The target was the UPF0173 metal-dependent hydrolase KBA58_02300 from unclassified Methanomassiliicoccales: MTEIEYLGHSAFAIRNDGREVLIDPFLTDNPKAPSSAANVRPDLILVTHAHHDHLGDALELSKRFDCSVLSVSEINDHLEERGARVLQGNIGGEIELPFCWVKIFPAIHSSSFADGGYGGTACSFLIRMGGRTVFHAGDTALFSDLSLVADEGDIDVALLPIGGIYTMGLGDAVKAMRLLRARALVPMHYGTWPAIAVDSQALASAGHGERFSIYALAPGERLVL

The starting design was an 85-residue minibinder: GYAIKDKRFGFSLEVSEERYELLKQEYIEFLAERYLRALDDGDDDEDDFFSNYNKFAFRSDDDDDDDDDFFDELRAAIEALRAAR

This is the structural model for those sequences.
Amino acid sequence: MTEIEYLGHSAFAIRNDGREVLIDPFLTDNPKAPSSAANVRPDLILVTHAHHDHLGDALELSKRFDCSVLSVSEINDHLEERGARVLQGNIGGEIELPFCWVKIFPAIHSSSFADGGYGGTACSFLIRMGGRTVFHAGDTALFSDLSLVADEGDIDVALLPIGGIYTMGLGDAVKAMRLLRARALVPMHYGTWPAIAVDSQALASAGHGERFSIYALAPGERLVL
Amino acid sequence: GYAIKDKRFGFSLEVSEERYELLKQEYIEFLAERYLRALDDGDDDEDDFFSNYNKFAFRSDDDDDDDDDFFDELRAAIEALRAAR
Repeated sequence: MTEIEYLGHSAFAIRNDGREVLIDPFLTDNPKAPSSAANVRPDLILVTHAHHDHLGDALELSKRFDCSVLSVSEINDHLEERGARVLQGNIGGEIELPFCWVKIFPAIHSSSFADGGYGGTACSFLIRMGGRTVFHAGDTALFSDLSLVADEGDIDVALLPIGGIYTMGLGDAVKAMRLLRARALVPMHYGTWPAIAVDSQALASAGHGERFSIYALAPGERLVL
Repeated sequence: GYAIKDKRFGFSLEVSEERYELLKQEYIEFLAERYLRALDDGDDDEDDFFSNYNKFAFRSDDDDDDDDDFFDELRAAIEALRAAR
């Protein structure tokens, strides 16, 4: 069975058969990280872009667990220079591992390290694990080429930002789901700070009339696919 | 345990009992409100409404009556909203 755990903000763990893919591990400084975030044991870390609320603890966790990080070239180089193990890749590439397959897609967002260094083009990830397909959009605006992700095959779950201001808001995320043709939306990147709060009634109603379901997970909750 | 399942795809959100009861109540109130709005618009086919709008099944480990209990609570919520109007 493949499961998805929400770790707050945009952090997720995907697990199957004792293996774990951890995405955008902003945990230590994340005010919404659940107590279960202390229990992550990643076999692979994916980072969508260099902003601190996504890159987070990736370096520390990579070193602690001796696991690879995969992102765009600029983030891979940054982490490798600091002692992390990395898998080489960039937008458009795909990586086959014994426990998962990952393809790197673009995201429409800025990306810079805390010191202002260039973080490369922001990216998103299509992940196949345990016969299930998960799309993590990272931070992104709505854009029509999200439909190209759907051309890779059916998507079980899309993890999409809904907070607005810096990313898609809820309305645009519904449109993104139509382009992705994904079965379920798990919202992210909302409510971490008051500026990106989303009305709970609007979220509850957003899936009505749509072919997809919305699972608004609380941090620490798990969706079993 | 306690789960909220997708009726079409079989995905399962696993939650505590407290979270389950909260989500079930919120969902029932949402469906009741939407159903009364549909009735006001002249859409009076109850079975069609809920087949189109009710995407989730609420499941506990040892409760074979989950669906019947859900619809009993839903009918009660609908009647409460009608009485408040």

The site lay mainly along the target's C-terminal strands. The binder's second strand paired with the backbone of target R222 and V224, placing binder F11 and L13 against target Y215. Binder R19 formed a salt bridge with target E221, while binder F30, Y53 and K55 met the region around target H208. All structures and outcomes here were computed, not measured.

The first candidate, L13E with R19H and F56I, was far inferior by the score to its parent, the best design so far. It had no reliable placement on the target. Binder L13 had rested against target Y215, L217 and E221, so glutamate probably brought an unfavorable charge to a partly nonpolar, partly acidic patch.

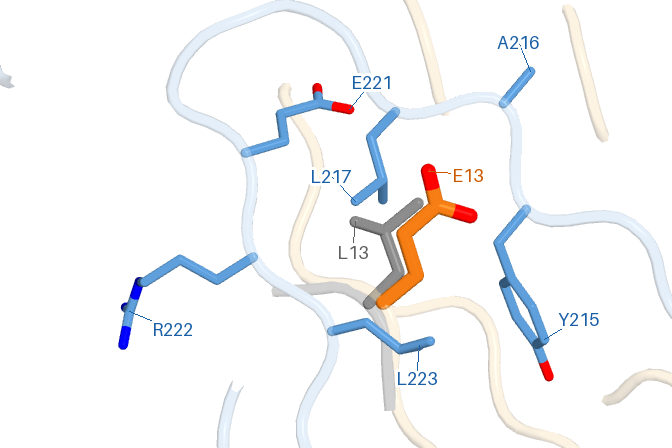
L13E is shown near target Y215, L217 and E221, with the old side chain gray, the new one orange and target residues blue. In every panel, a dashed line is a polar contact in that particular model; some don't hold up in repeat predictions, and the text doesn't count them.

Combining D6E, F30L and F56T was predicted to diminish binding sharply, and no credible complex emerged. Binder D6 had hydrogen-bonded to target S213, and binder F56 had covered target S213 and Y215. Lengthening one side chain while shrinking the other may have spoiled that shared fit.

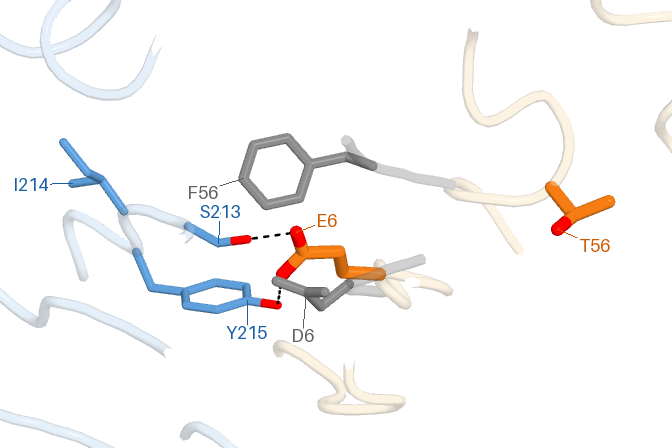
D6E and F56T are shown beside target S213, I214 and Y215.

The substitutions F11Y, L13V and D68A were predicted to be beneficial. On the second strand, Y11 kept most of the old ring's packing and added a hydrogen bond to target D156, a plausible source of the gain. V13 still touched target Y215 and L217, exchanging E221 for the nonpolar L223. Binder position 68 lay outside the interface. This candidate became the parent.

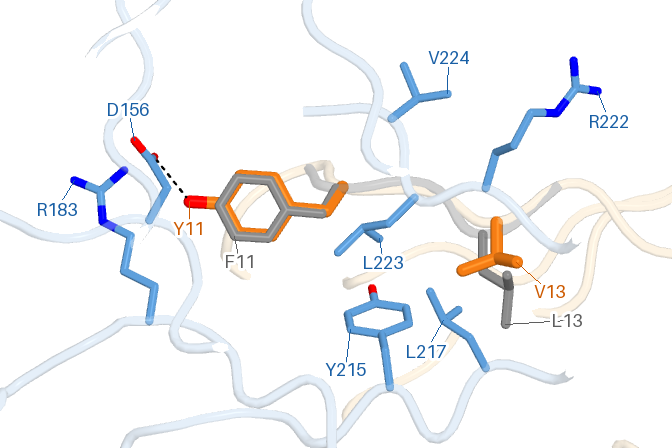
F11Y and L13V are shown among target D156, Y215, L217 and L223.

A candidate carrying S12E, R34E and S51E was predicted to be neutral. Binder position 12 still bonded to target V224 through its backbone, and position 51 made no lasting contact. Helical E34 gained a hydrogen bond to target H208 without evident benefit, and the parent was retained.

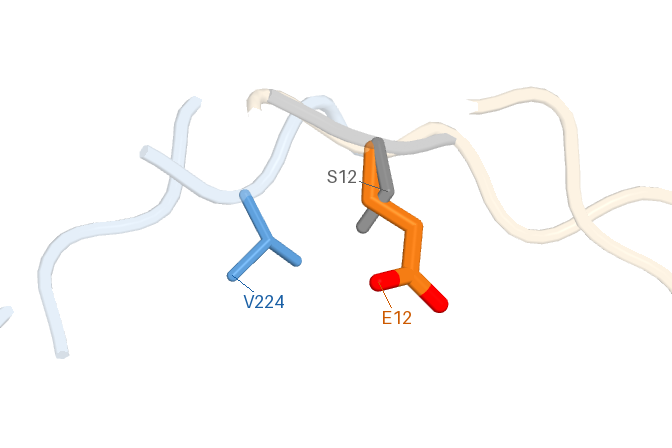
S12E is shown beside target V224.

Together, F9W, S12E and F56Y left predicted affinity about the same. Binder W9 lay against target R183 as phenylalanine had, while Y56 traded packing against target Y215 for a hydrogen bond to the backbone of target I214. These aromatic exchanges seemed tolerable but were not kept.

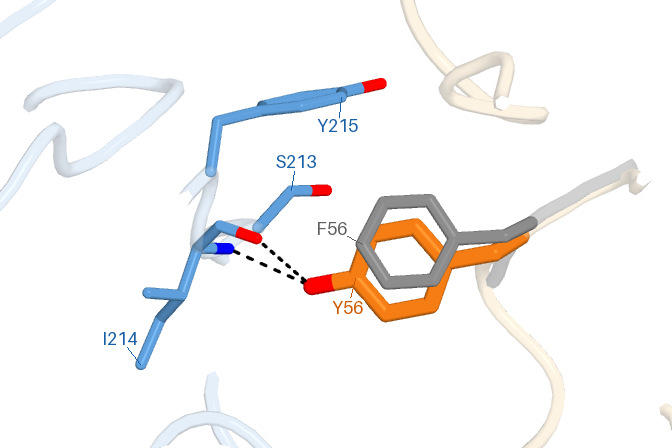
F56Y is shown with target S213, I214 and Y215.

Y11R, S12K and F30Y were expected to hurt greatly, leaving no dependable pose. Arginine might seem a good partner for target D156, but binder Y11 had also packed against target A184, Y215 and L225. A flexible, charged chain probably replaced that ring poorly.

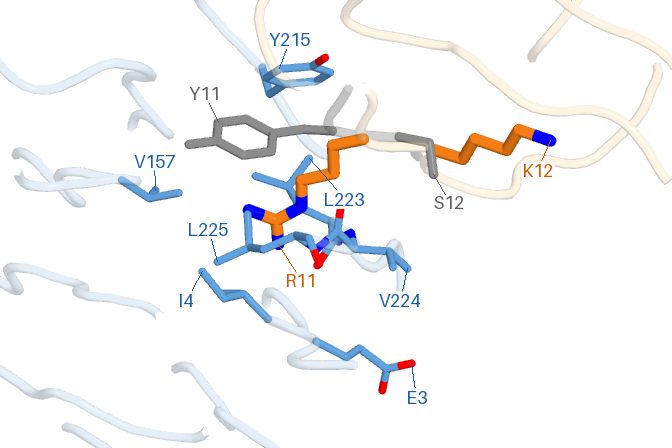
Y11R and S12K are overlaid on the parent's pose near target Y215, V224 and L225.

Joining Y11R to E14P and F30D was predicted to be strongly deleterious. The binder's position became uncertain. Two interface rings were removed, along with the carboxylate that had paired with target R222 in the parent. Proline, lacking an amide hydrogen, may also have disrupted strand pairing.

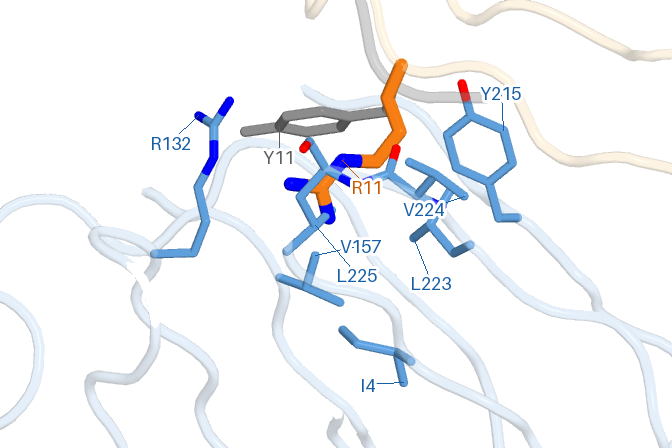
Y11R is overlaid on the parent's pose near target R132, Y215 and L225.

The candidate with V15I, Y27H and K55G was inferior by the score. Binder I15 still touched target E221, but H27 lost the tyrosine's contact with target H208. Glycine removed the loop lysine's hydrogen bonds to the target backbone at G207, E210 and F212. New contacts from binder R8 to the same target loop apparently did not compensate.

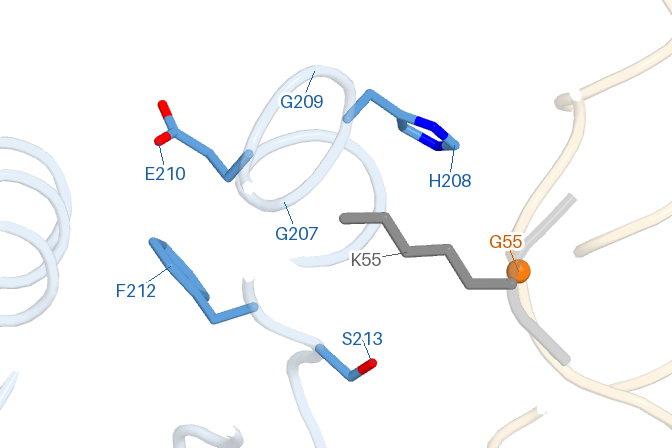
K55G is shown beside target G207, E210 and F212.

Y11F, S12E and V13I were level with the parent by the score and were not adopted. Most strand packing survived, although hydrogen bonds to target D156, E210 and F212 were among those lost. This suggested that the ring at binder position 11 mattered more than its hydroxyl.

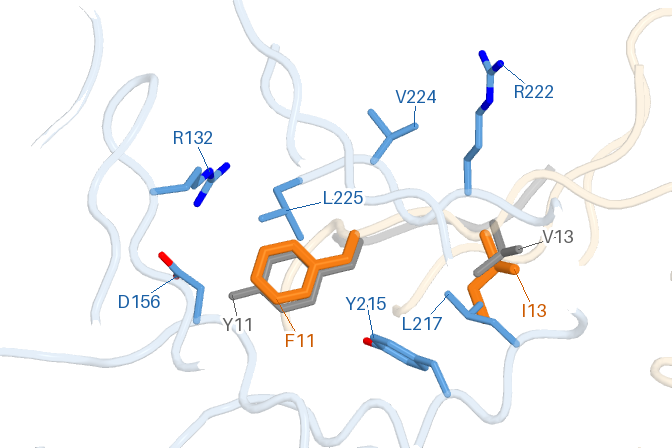
Y11F and V13I are shown among target D156, Y215, L217 and L225.

Introducing Y11E, R19K and Y27R was expected to reduce affinity severely, and no convincing arrangement was found. Glutamate at binder position 11 would plausibly repel target D156. In the first helix, lysine preserved the charge of R19 but perhaps could not reach both target E221 and the A216 backbone.

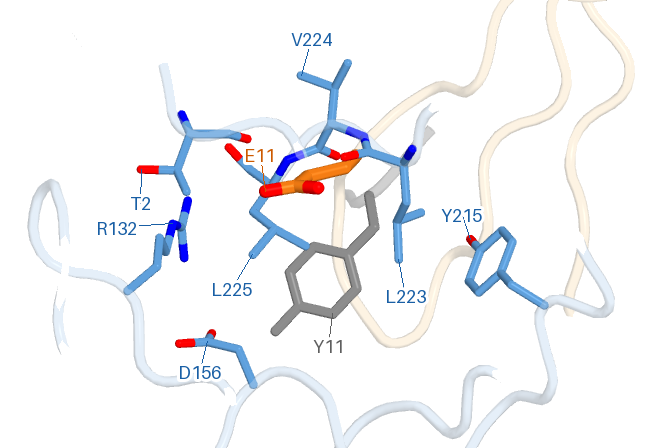
Y11E is overlaid on the parent's pose near target D156, Y215 and L225.

F9L, R19M and F56I made a candidate far inferior by the score, with no trustworthy binding geometry. Methionine could not reproduce the salt bridge from binder R19 to target E221. Losing the rings that had met target R183 and Y215 may have added to the cost.

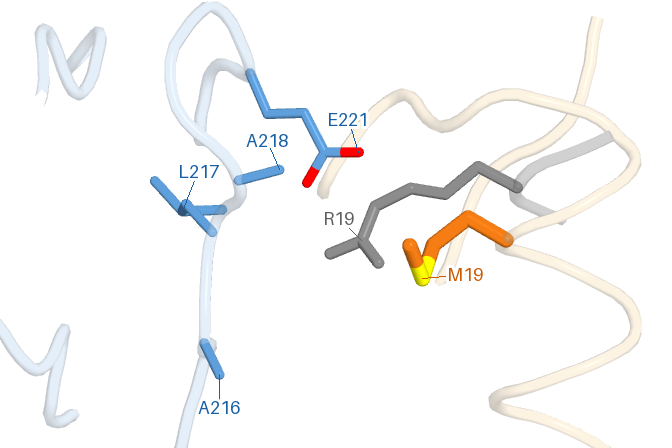
R19M is shown near target A216, L217 and E221.

The set F9A, S12I and Y27I was predicted to diminish binding greatly, and the complex could not be modelled reliably. Binder F9 had leaned on target R183, and Y27 on target H208. Flat rings suit such planar partners, so the aliphatic replacements may have packed less well.

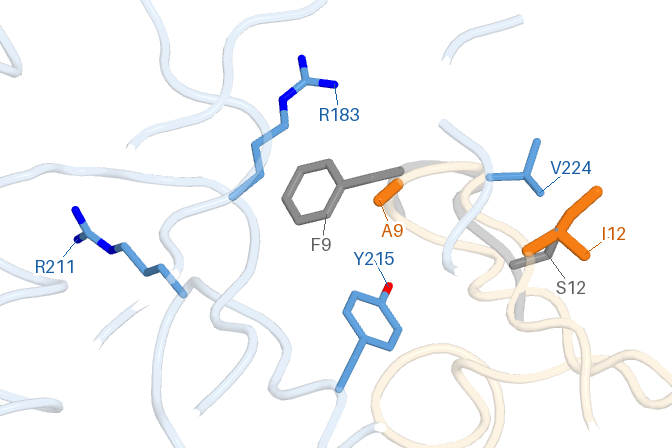
S12I and F9A are shown with target R183, R211 and V224.

K5Y, S12F and F56Y were predicted to be neutral. Binder position 5 still only grazed target Y215. F12 added packing against target V224, and Y56 again bonded to the backbone of target I214. The extra contacts brought no clear advantage, so the parent stood.

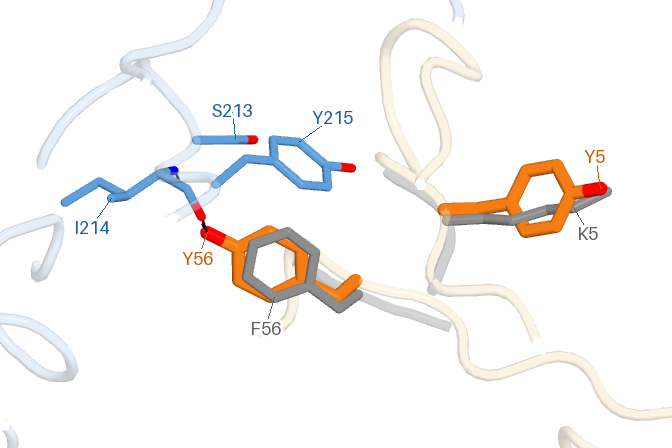
F56Y and K5Y are shown beside target S213, I214 and Y215.

A candidate combining Y11R, F30T and F56K was expected to hurt badly. It settled into no credible pose. Rings that had met target Y215, H208 and S213 all gave way to polar or charged side chains, probably weakening packing across the site.

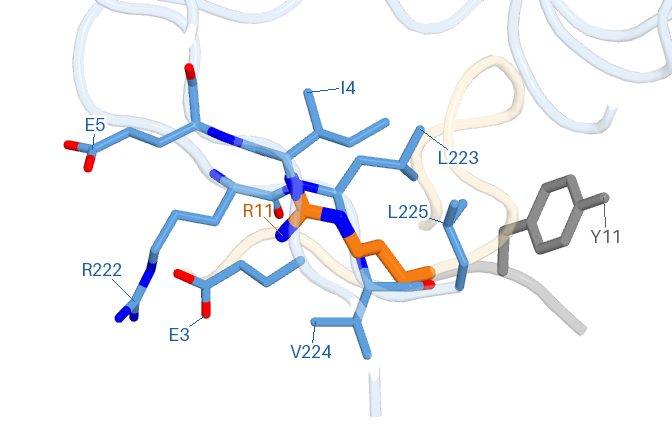
Y11R is overlaid on the parent's pose near target L223, V224 and L225.

With E14F, F30Y and F56L, expected affinity was essentially unchanged. Binder F14 replaced the salt bridge to target R222 with backbone pairing, and packed against target R222 and V224. Y30 still met target H208, whereas L56 made no lasting contact. Gains and losses may have cancelled, and the parent remained.

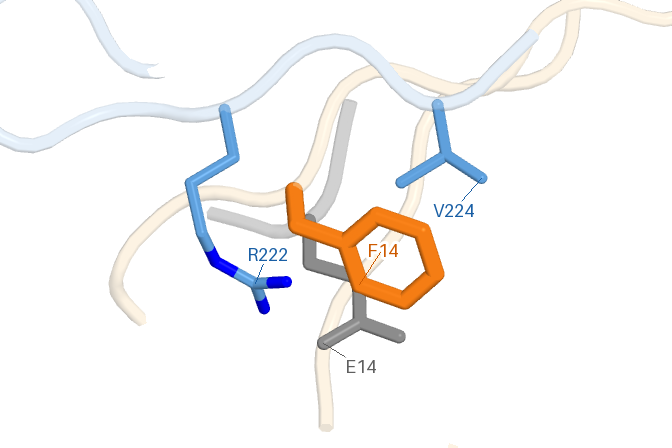
E14F is shown with target R222 and V224.

E14L, R34E and D43N were predicted to boost binding. Binder L14 gave up the salt bridge, paired with the backbone of target R222 and packed against target V224. E34 only brushed target H208, and N43 made no steady contact. Elsewhere, binder Y11 gained a hydrogen bond to target R183, while some bonds to target Y215 and F212 disappeared. Nonpolar packing by leucine was a plausible cause of the gain, although it was never tested alone. All three substitutions were kept.

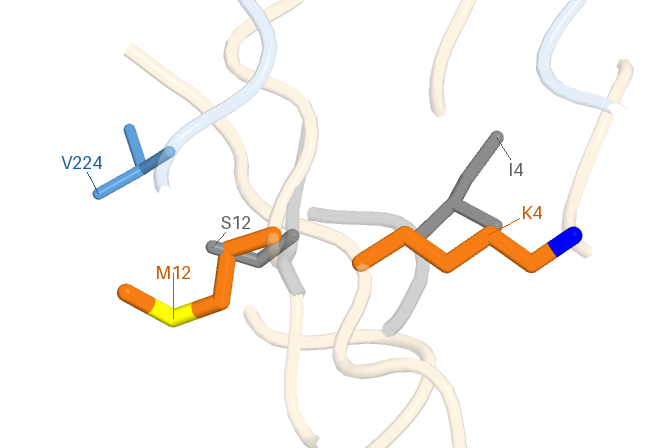
S12M and I4K are shown with target V224.



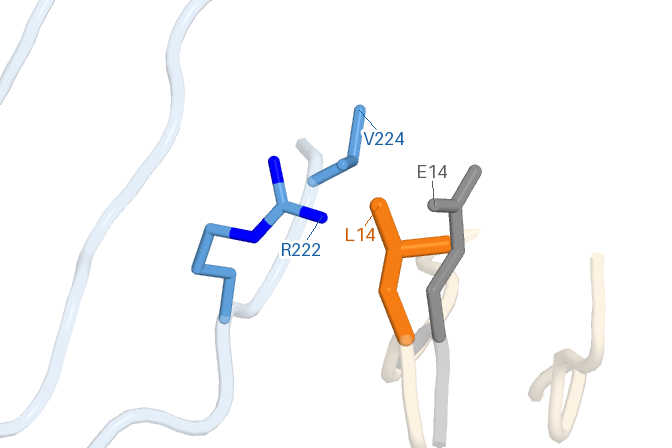
E14L is shown with target R222 and V224.

That candidate was the best overall, and far superior to the start by the score: GYAIKDKRFGYSVLVSEERYELLKQEYIEFLAEEYLRALDDGNDDEDDFFSNYNKFAFRSDDDDDDDADFFDELRAAIEALRAAR

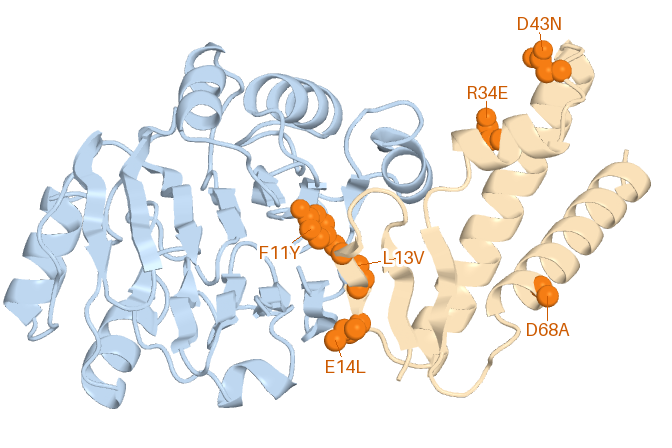
The final complex is shown with the target pale blue, the binder pale orange and substituted side chains as orange spheres.

One other candidate, I4K with S12M and F30D, had been tried just before the E14L set and was predicted to be strongly deleterious, with no reliable pose. Binder I4 had scarcely reached target Y215 and position 12 had accepted varied side chains, so replacing the ring beside target S205 and H208 with aspartate was the likeliest cause.

Overall, the predictions favored a binder strand paired with target R222 and V224. That strand carried an aromatic ring at position 11, an aliphatic side chain at 13 against target Y215 and L217, and, in the best design, leucine at 14. Around it, they favored keeping binder R19 beside target E221, K55 at the target backbone near G207, D6 beside target S213, and rings at binder positions 9, 27 and 30. Position 12 was permissive, and 56 accepted tyrosine or leucine. Charge at 11 or 13, proline at 14, small polar residues at 30 and replacement of R19 appeared only in strongly disfavored candidates, although always alongside other substitutions.